# Nanobody design against a DUF2508 protein

Target, a DUF2508 domain-containing protein from Proteinivoraceae: MLDKITNILIKIKNYFENEQPIISEQSKSIMELVEEAKREWLAAKEYFENVSDPDLIDYAIHSIKATEKRYNYLLKKVKQMNLEEIK

Starting nanobody (VHH), numbered sequentially along the chain: QVQLQESGGGLVQAGGSLRLSCAASGSGNFPFIPDWDRQAPGKQRELVATIGRSGSAYYADSVKGRFTISRDNAKNTVYLQMNSLKPEDTAVYYCNAFVFEPGGGLGVYWGQGTQVTVSS

Co-folded model of the target and the binder:
């Protein structure tokens, strides 16, 4: 009787939570953002290589700086999440 | 497998010069778009210099006129000539490379970093 009730409660809990282990899901989502940030950073560098107008060169450099900072931020977050998971 | 080999760092007196090199090697397709970053103690990493295929170069304001970036596409190597060095140029200098890997992914690789220390 008690074991059956316990199993039912576990099934109900899993049904309402509908999630993988939180660390696994969070790491997967962050890794997708890291991949996007890499592509955006490369695209900004490629844009810089193809512009000649001084105003567009200035825009391109700002884009390189911004995309690199976002990539580094996301990579830092991945490292933080991995350390917390080990604890 | 991609490897970046940095060289040329060290200890130098203010007013001196150093030449950094970053050579990229390994299996992969290199859309080799090199740049140099640096990170000083207690500071955020900053873009120091980059150079495009046309030869157009960007330099951070703090190094403009003193540093020169160049590339040798035949050797997959980028250089940073650093002249008139100041104590505030003390930092770890990094190069990077993008690689289209055989599995279709995009990789970003950094060197281990090379320490530049400028004494007054």
């Amino acid at each position: 009787m008690l074991d059956k009730i316990t199993n039912i409660l576990i099934k109900i809990k899993n049904y309402f939570e509908n999630e993988q282990p939180i660390i696994s899901e969070q790491s997967k989502s962050i890794m997708e953002l890291v991949e996007e940030a890499k592509r955006e950073w490369l695209a900004a560098k490629e844009y810089f290589e193809n512009v000649s107008d001084p105003d567009l060169i200035d825009y391109a450099i700002h884009s390189i700086k911004a995309t690199e900072k976002r990539y580094n931020y996301l990579l830092k977050k991945v490292k933080q999440m991995n350390l917390e998971e080990i604890k | 497998q991609v490897q970046l080999q940095e060289s040329g760092g060290g200890l130098v007196q203010a007013g001196g010069s150093l030449r950094l090199s970053c050579a990229a090697s390994g299996s992969g397709n290199f859309p080799f778009i090199p740049d140099w970053d640096r990170q000083a103690p207690g500071k955020q990493r900053e873009l120091v210099a980059t150079i495009g295929r046309s030869g157009s170069a960007y330099y951070a304001d703090s190094v403009k006129g003193r540093f020169t970036i160049s590339r040798d596409n035949a050797k997959n190597t980028v250089y940073l000539q650093m002249n008139s060095l100041k104590p505030e140029d003390t930092a770890v200098y990094y190069c990077n490379a993008f690689v289209f890997e055989p599995g279709g992914g995009l990789g970003v690789y950094w060197g281990q970093g090379t320490q530049v220390t400028v004494s007054s």

The site was a mostly helical face of the target, where hydrophobic W41, L42, F48 and I61 lay among charged residues such as K38, K45, E49 and K65. Every structure and outcome here was computed, and none was measured in a laboratory.

## CDR2 and CDR3 along the helices

Consider R53→E with Y58→H, both in CDR2: predicted affinity fell far below that of the starting design. Binder R53 had formed a salt bridge with target E49, while binder Y58 had packed against target I61 and K65 and hydrogen-bonded to the lysine. No reliable pose emerged. Placing an acid beside E49 may have caused repulsion, and histidine offered less reach than tyrosine.

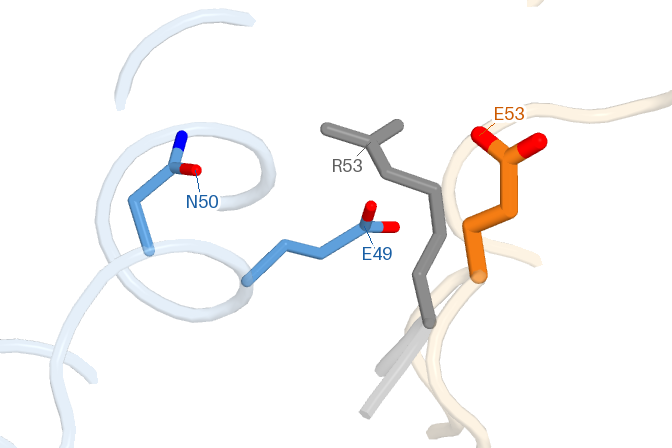
R53→E near target E49 and N50, overlaid on the earlier pose, with the old side chain gray, the new one orange and target residues blue. These views use one predicted model apiece and draw its polar contacts as dashes; the text counts only contacts that most of the models share.

With N96→F and L106→E in CDR3, the nanobody was modelled as a far looser partner and could not be placed confidently. Binder N96 had hydrogen-bonded to target K45, which a phenylalanine side chain cannot do. Binder L106 had lain against target K38, R39 and L42. Despite the positive charges, that patch may have favored a hydrocarbon against its long side chains.

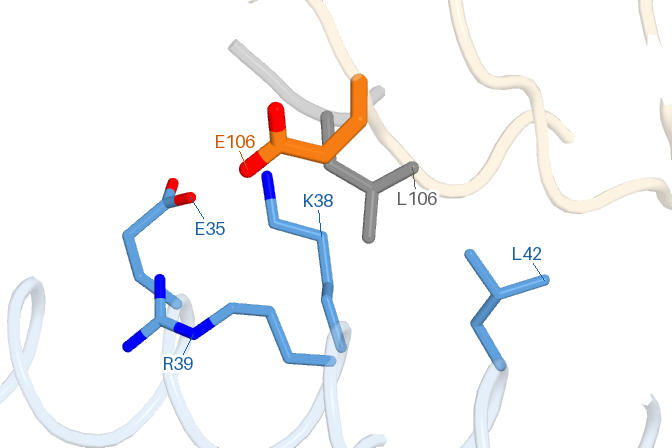
L106→E beside target E35, K38, R39 and L42, overlaid on the earlier pose.

The predicted consequence of D35→F in CDR1 with Y58→L was much weaker binding, with no dependable pose. Binder D35 had sat near the like charge of target E68, but it had also paired with target K45. Phenylalanine removed both interactions, while leucine gave up the tyrosine's ring and hydroxyl.

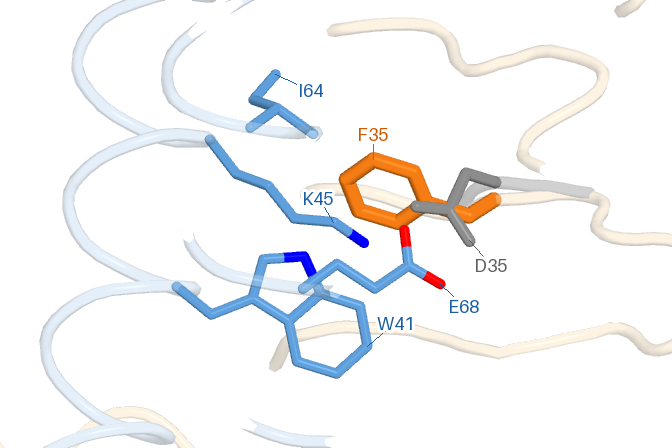
D35→F among target W41, K45, I64 and E68, overlaid on the earlier pose.

For I51→L with Y58→S in CDR2, computed affinity dropped sharply and the placement became uncertain. Binder I51 had only grazed target F48. The likelier cost was at position 58, where serine kept a hydroxyl but was probably too short to reach target I61 and K65.

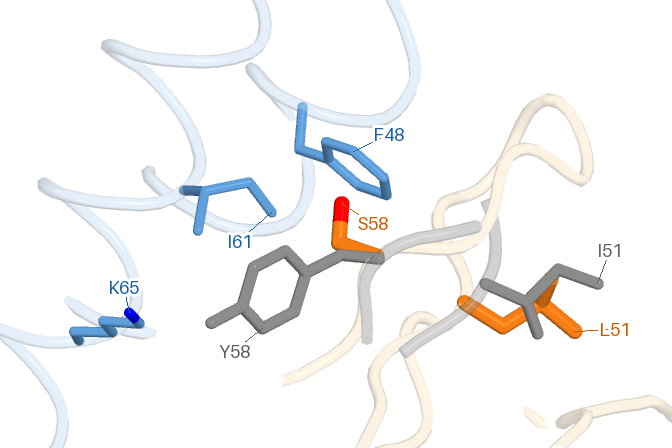
Y58→S and I51→L near target F48, I61 and K65, overlaid on the earlier pose.

Introducing F98→Q and L106→M in CDR3 gave a far looser predicted partner without a convincing pose. Binder F98 had rested on target W41, L42 and K45, a largely nonpolar surface that glutamine would be expected to cover poorly. Methionine was the milder swap, though its share could not be separated.

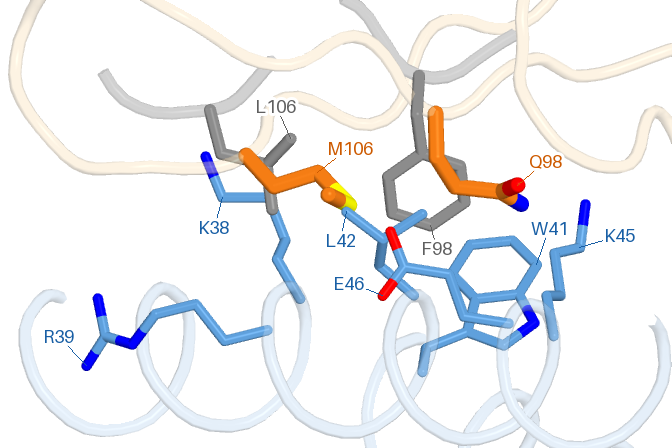
L106→M and F98→Q near target K38, R39, W41, L42, K45 and E46, overlaid on the earlier pose.

Pairing R53→V with G107→S was predicted to weaken binding greatly, and no pose could be trusted. Valine offered target E49 neither a charge nor a side-chain hydrogen bond. Binder G107 had scarcely met target K38, so any cost there may have come from altering the shape of CDR3.

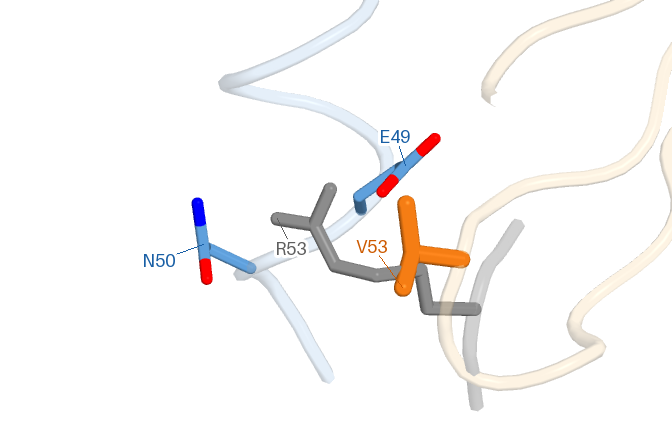
R53→V beside target E49 and N50, overlaid on the earlier pose.

Consider Y58→L together with L106→M: predicted affinity was far lower, and the binding mode was unresolved. Both swaps kept hydrophobic character, but leucine could not hydrogen-bond to target K65, and methionine replaced a branched contact on target L42 with a flexible one. Hydrophobicity alone was apparently insufficient in at least one place.

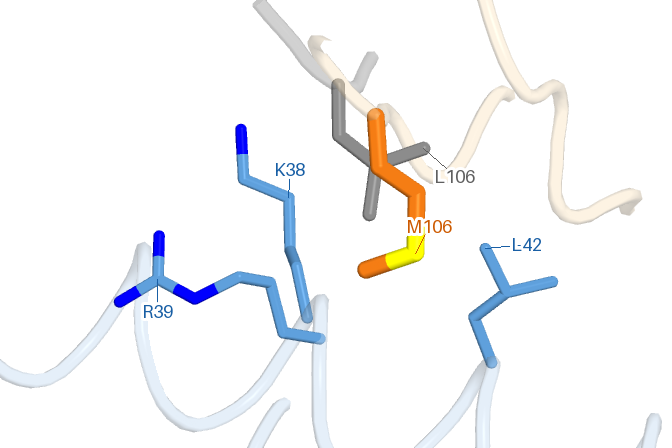
L106→M against target K38, R39 and L42, overlaid on the earlier pose.

## CDR1 and the region around target E49

With P31→K in CDR1 and R53→S in CDR2, the nanobody was modelled as a far tighter partner. Binder P31 had made no consistent contact, whereas K31 lay against target L42 and the oppositely charged E46. Binder S53 gave up the salt bridge to target E49 and hydrogen-bonded to its backbone instead, including a main-chain to main-chain bond. Elsewhere, binder L106 gained a backbone hydrogen bond to target E35, and binder I33 lost its backbone bond to target K45.

A small polar residue may have let CDR2 settle closer while lysine complemented the acidic surface, but neither swap was tested alone. Both were carried forward in the new working design.

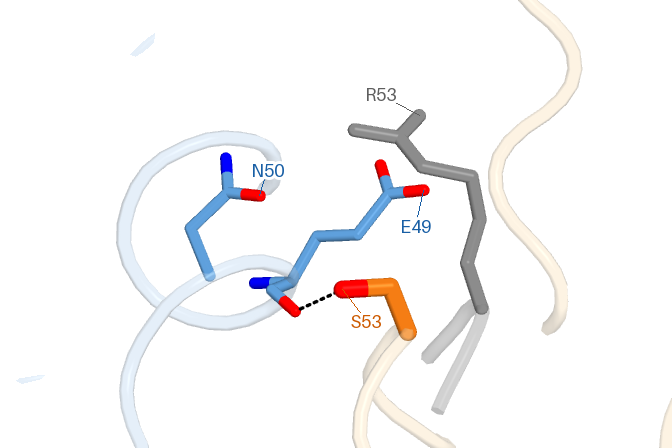
R53→S beside target E49 and N50.

## The aromatic contacts and their neighbors

The predicted consequence of Y58→F with L106→K was much weaker binding than the working design's, with no credible pose. Phenylalanine kept the ring but lacked the hydroxyl that had bonded to target K65. Lysine brought a positive charge toward target K38 and R39, a plausible source of repulsion.

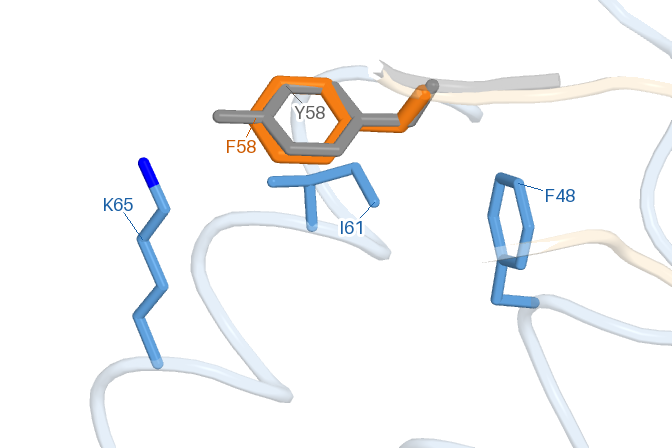
Y58→F near target F48, I61 and K65, overlaid on the earlier pose.

For E101→Y with V108→P in CDR3, computed affinity fell steeply. Neither residue at binder position 101 touched the target consistently. Binder P108 kept the valine's packing on target K38 and W41 and added target Y71. However, binder K31 left target L42 and E46, binder S53 exchanged its main-chain pairing with target E49 for other hydrogen bonds, and binder D35 came near target E68. Proline may have shifted the whole fit, outweighing the local gain.

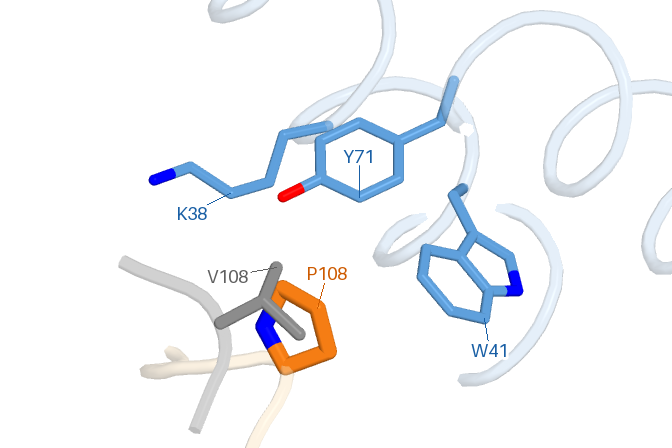
V108→P against target K38, W41 and Y71.

Introducing T50→D and F98→L made a far looser predicted partner that could not be docked with confidence. Binder T50, in CDR2, had packed on target F48, whose ring would be a poor neighbor for a carboxylate. Leucine at binder position 98 was still hydrophobic, but probably covered less of target W41, L42 and K45.

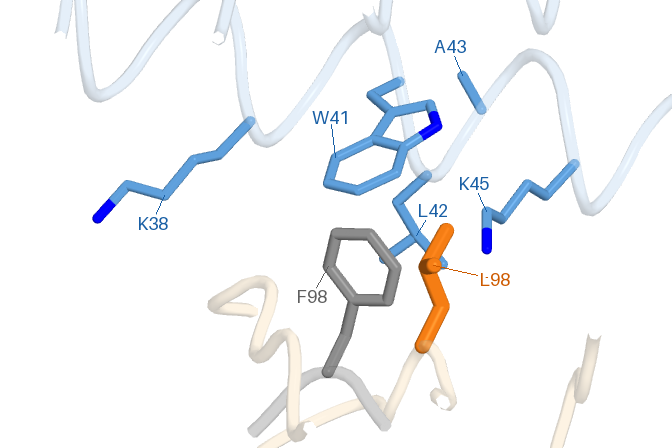
F98→L among target K38, W41, L42, A43 and K45, overlaid on the earlier pose.

Combining I51→F with L106→V was predicted to weaken binding greatly and left the pose in doubt. Binder position 51 had hardly touched target F48, so a bulky ring there may have disturbed the nanobody's own packing. Valine may have been too short to span target K38, R39 and L42 as leucine had.

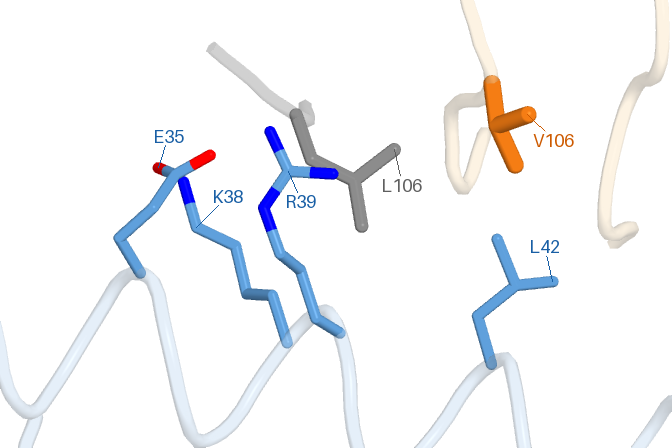
L106→V near target E35, K38, R39 and L42, overlaid on the earlier pose.

## The target's loop and the flanking helices

Consider S56→R in CDR2 with G105→R in CDR3: predicted affinity was far lower. Binder S56 had only brushed target F48, V51 and I57, whereas R56 packed on F48 and V51 and hydrogen-bonded to the V51 backbone. Binder R105, like the glycine, made only glancing contact with target E35 and R39. Meanwhile, binder S53 lost its bonds to the target E49 backbone, and binder K31 left target L42. The new contacts may have come at the price of displacing CDR2.

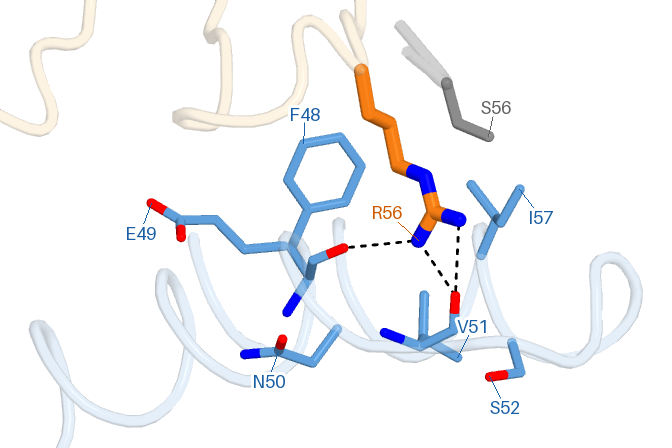
S56→R near target F48, E49, N50, V51, S52 and I57.

With I33→T and F98→Y, the nanobody was modelled as a far looser partner, and no firm pose was found. Binder I33, in CDR1, had packed along target K45 and E46, and threonine offered less nonpolar surface. Tyrosine kept the ring at position 98 but added a hydroxyl that may have lacked room or a partner.

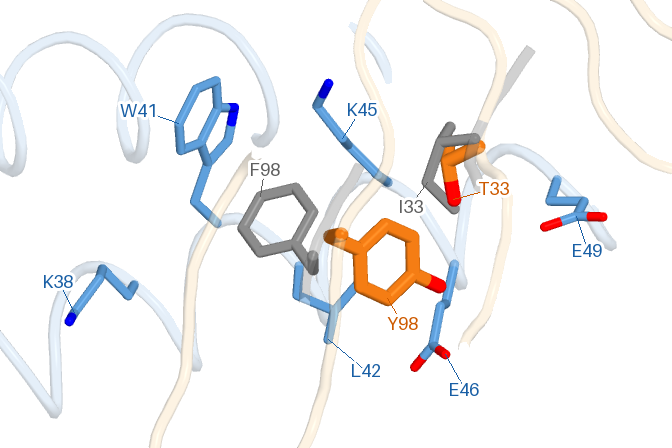
F98→Y and I33→T near target K38, W41, L42, K45, E46 and E49, overlaid on the earlier pose.

The predicted consequence of G52→R with S54→N in CDR2 was weaker binding. Binder G52 had just skimmed target F48 and E49, while R52 packed on both and hydrogen-bonded to the backbones of target F48 and V51. Binder N54 lost the serine's faint contacts with target E49, V51 and S52. Binder S53 traded its main-chain pairing with E49 for other bonds, binder K31 left target L42 and E46, and binder D35 approached target E68. The added bulk may have hindered the loop's close approach.

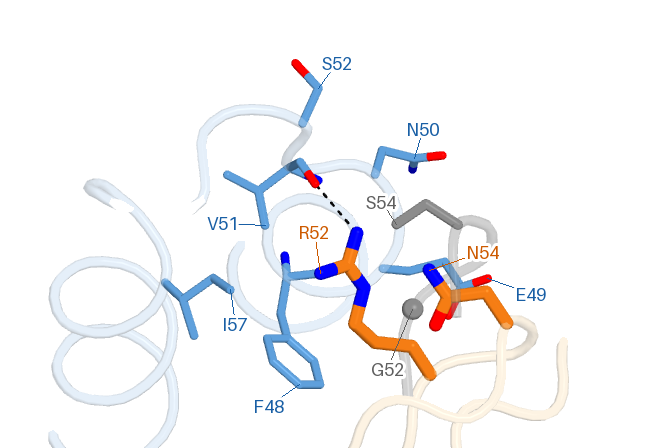
G52→R and S54→N near target F48, E49, N50, V51, S52 and I57.

For S56→M with V108→H, computed affinity rose. Where the serine had been marginal, binder M56 packed against target S52, P54 and I57, and its flexible, nonpolar chain plausibly suited that junction of loop and helix. Binder H108 kept the valine's contact with target W41 but not with K38. Binder K31 lost its packing on target L42 and E46, and binder N96 lost its hydrogen bond to target K45, yet the S53 backbone bonds survived. Neither swap could be credited alone, and both were kept.

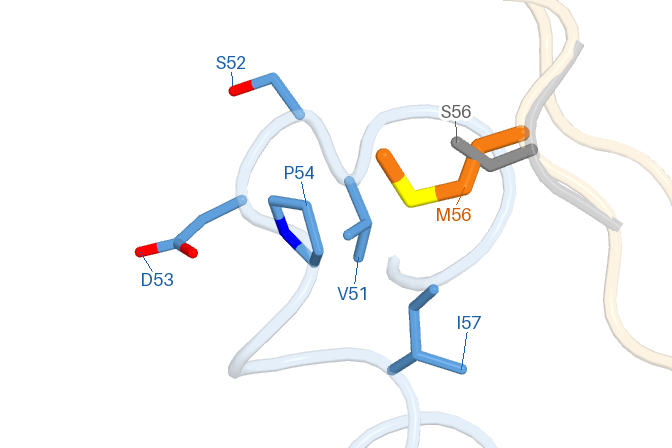
S56→M near target V51, S52, D53, P54 and I57.

## What the predictions favored

The best design carried P31→K, R53→S, S56→M and V108→H. It had a confidently modelled interface and was predicted to bind far better than the start.

Final sequence: QVQLQESGGGLVQAGGSLRLSCAASGSGNFKFIPDWDRQAPGKQRELVATIGSSGMAYYADSVKGRFTISRDNAKNTVYLQMNSLKPEDTAVYYCNAFVFEPGGGLGHYWGQGTQVTVSS

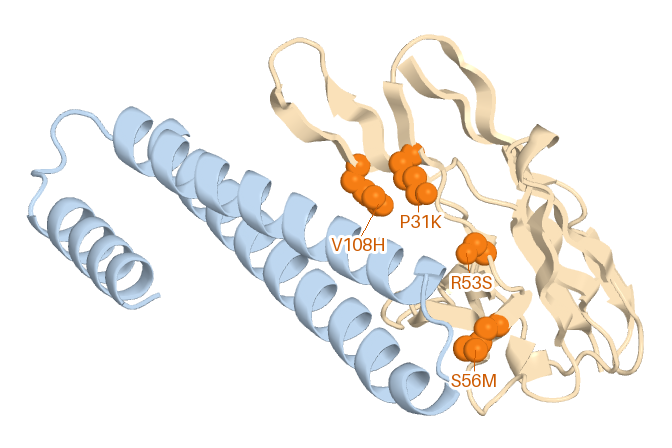
The final complex, with the target pale blue, the binder pale orange and the side chains that differ from the start as orange spheres.

The predictions favored nonpolar cover over target W41 and L42, supplied by binder F98, F100, L106 and W110, with H108 also on W41. They favored an aromatic with a hydroxyl at binder position 58, packing on target F48 and I61 and bonding to K65. Every variant that altered Y58, F98 or L106 lost its confident pose, even with conservative swaps, although each carried a second change.

Target K45 was met by the acid of binder D35 and the hydrocarbon of I33, and target F48 by binder T50. Target E49 was best served by small, polar S53 against its backbone, with binder K31 and framework R71 forming salt bridges in the final model. A flexible hydrophobe at binder position 56 suited target P54 and I57.

The predictions argued against charged residues at binder positions 50 and 106, arginine at 52 or 56, and proline at 108, all likewise tested in pairs. Above all, they favored preserving the main-chain pairing between binder S53 and target E49: each variant that gained contacts while losing that bond was predicted to bind less well.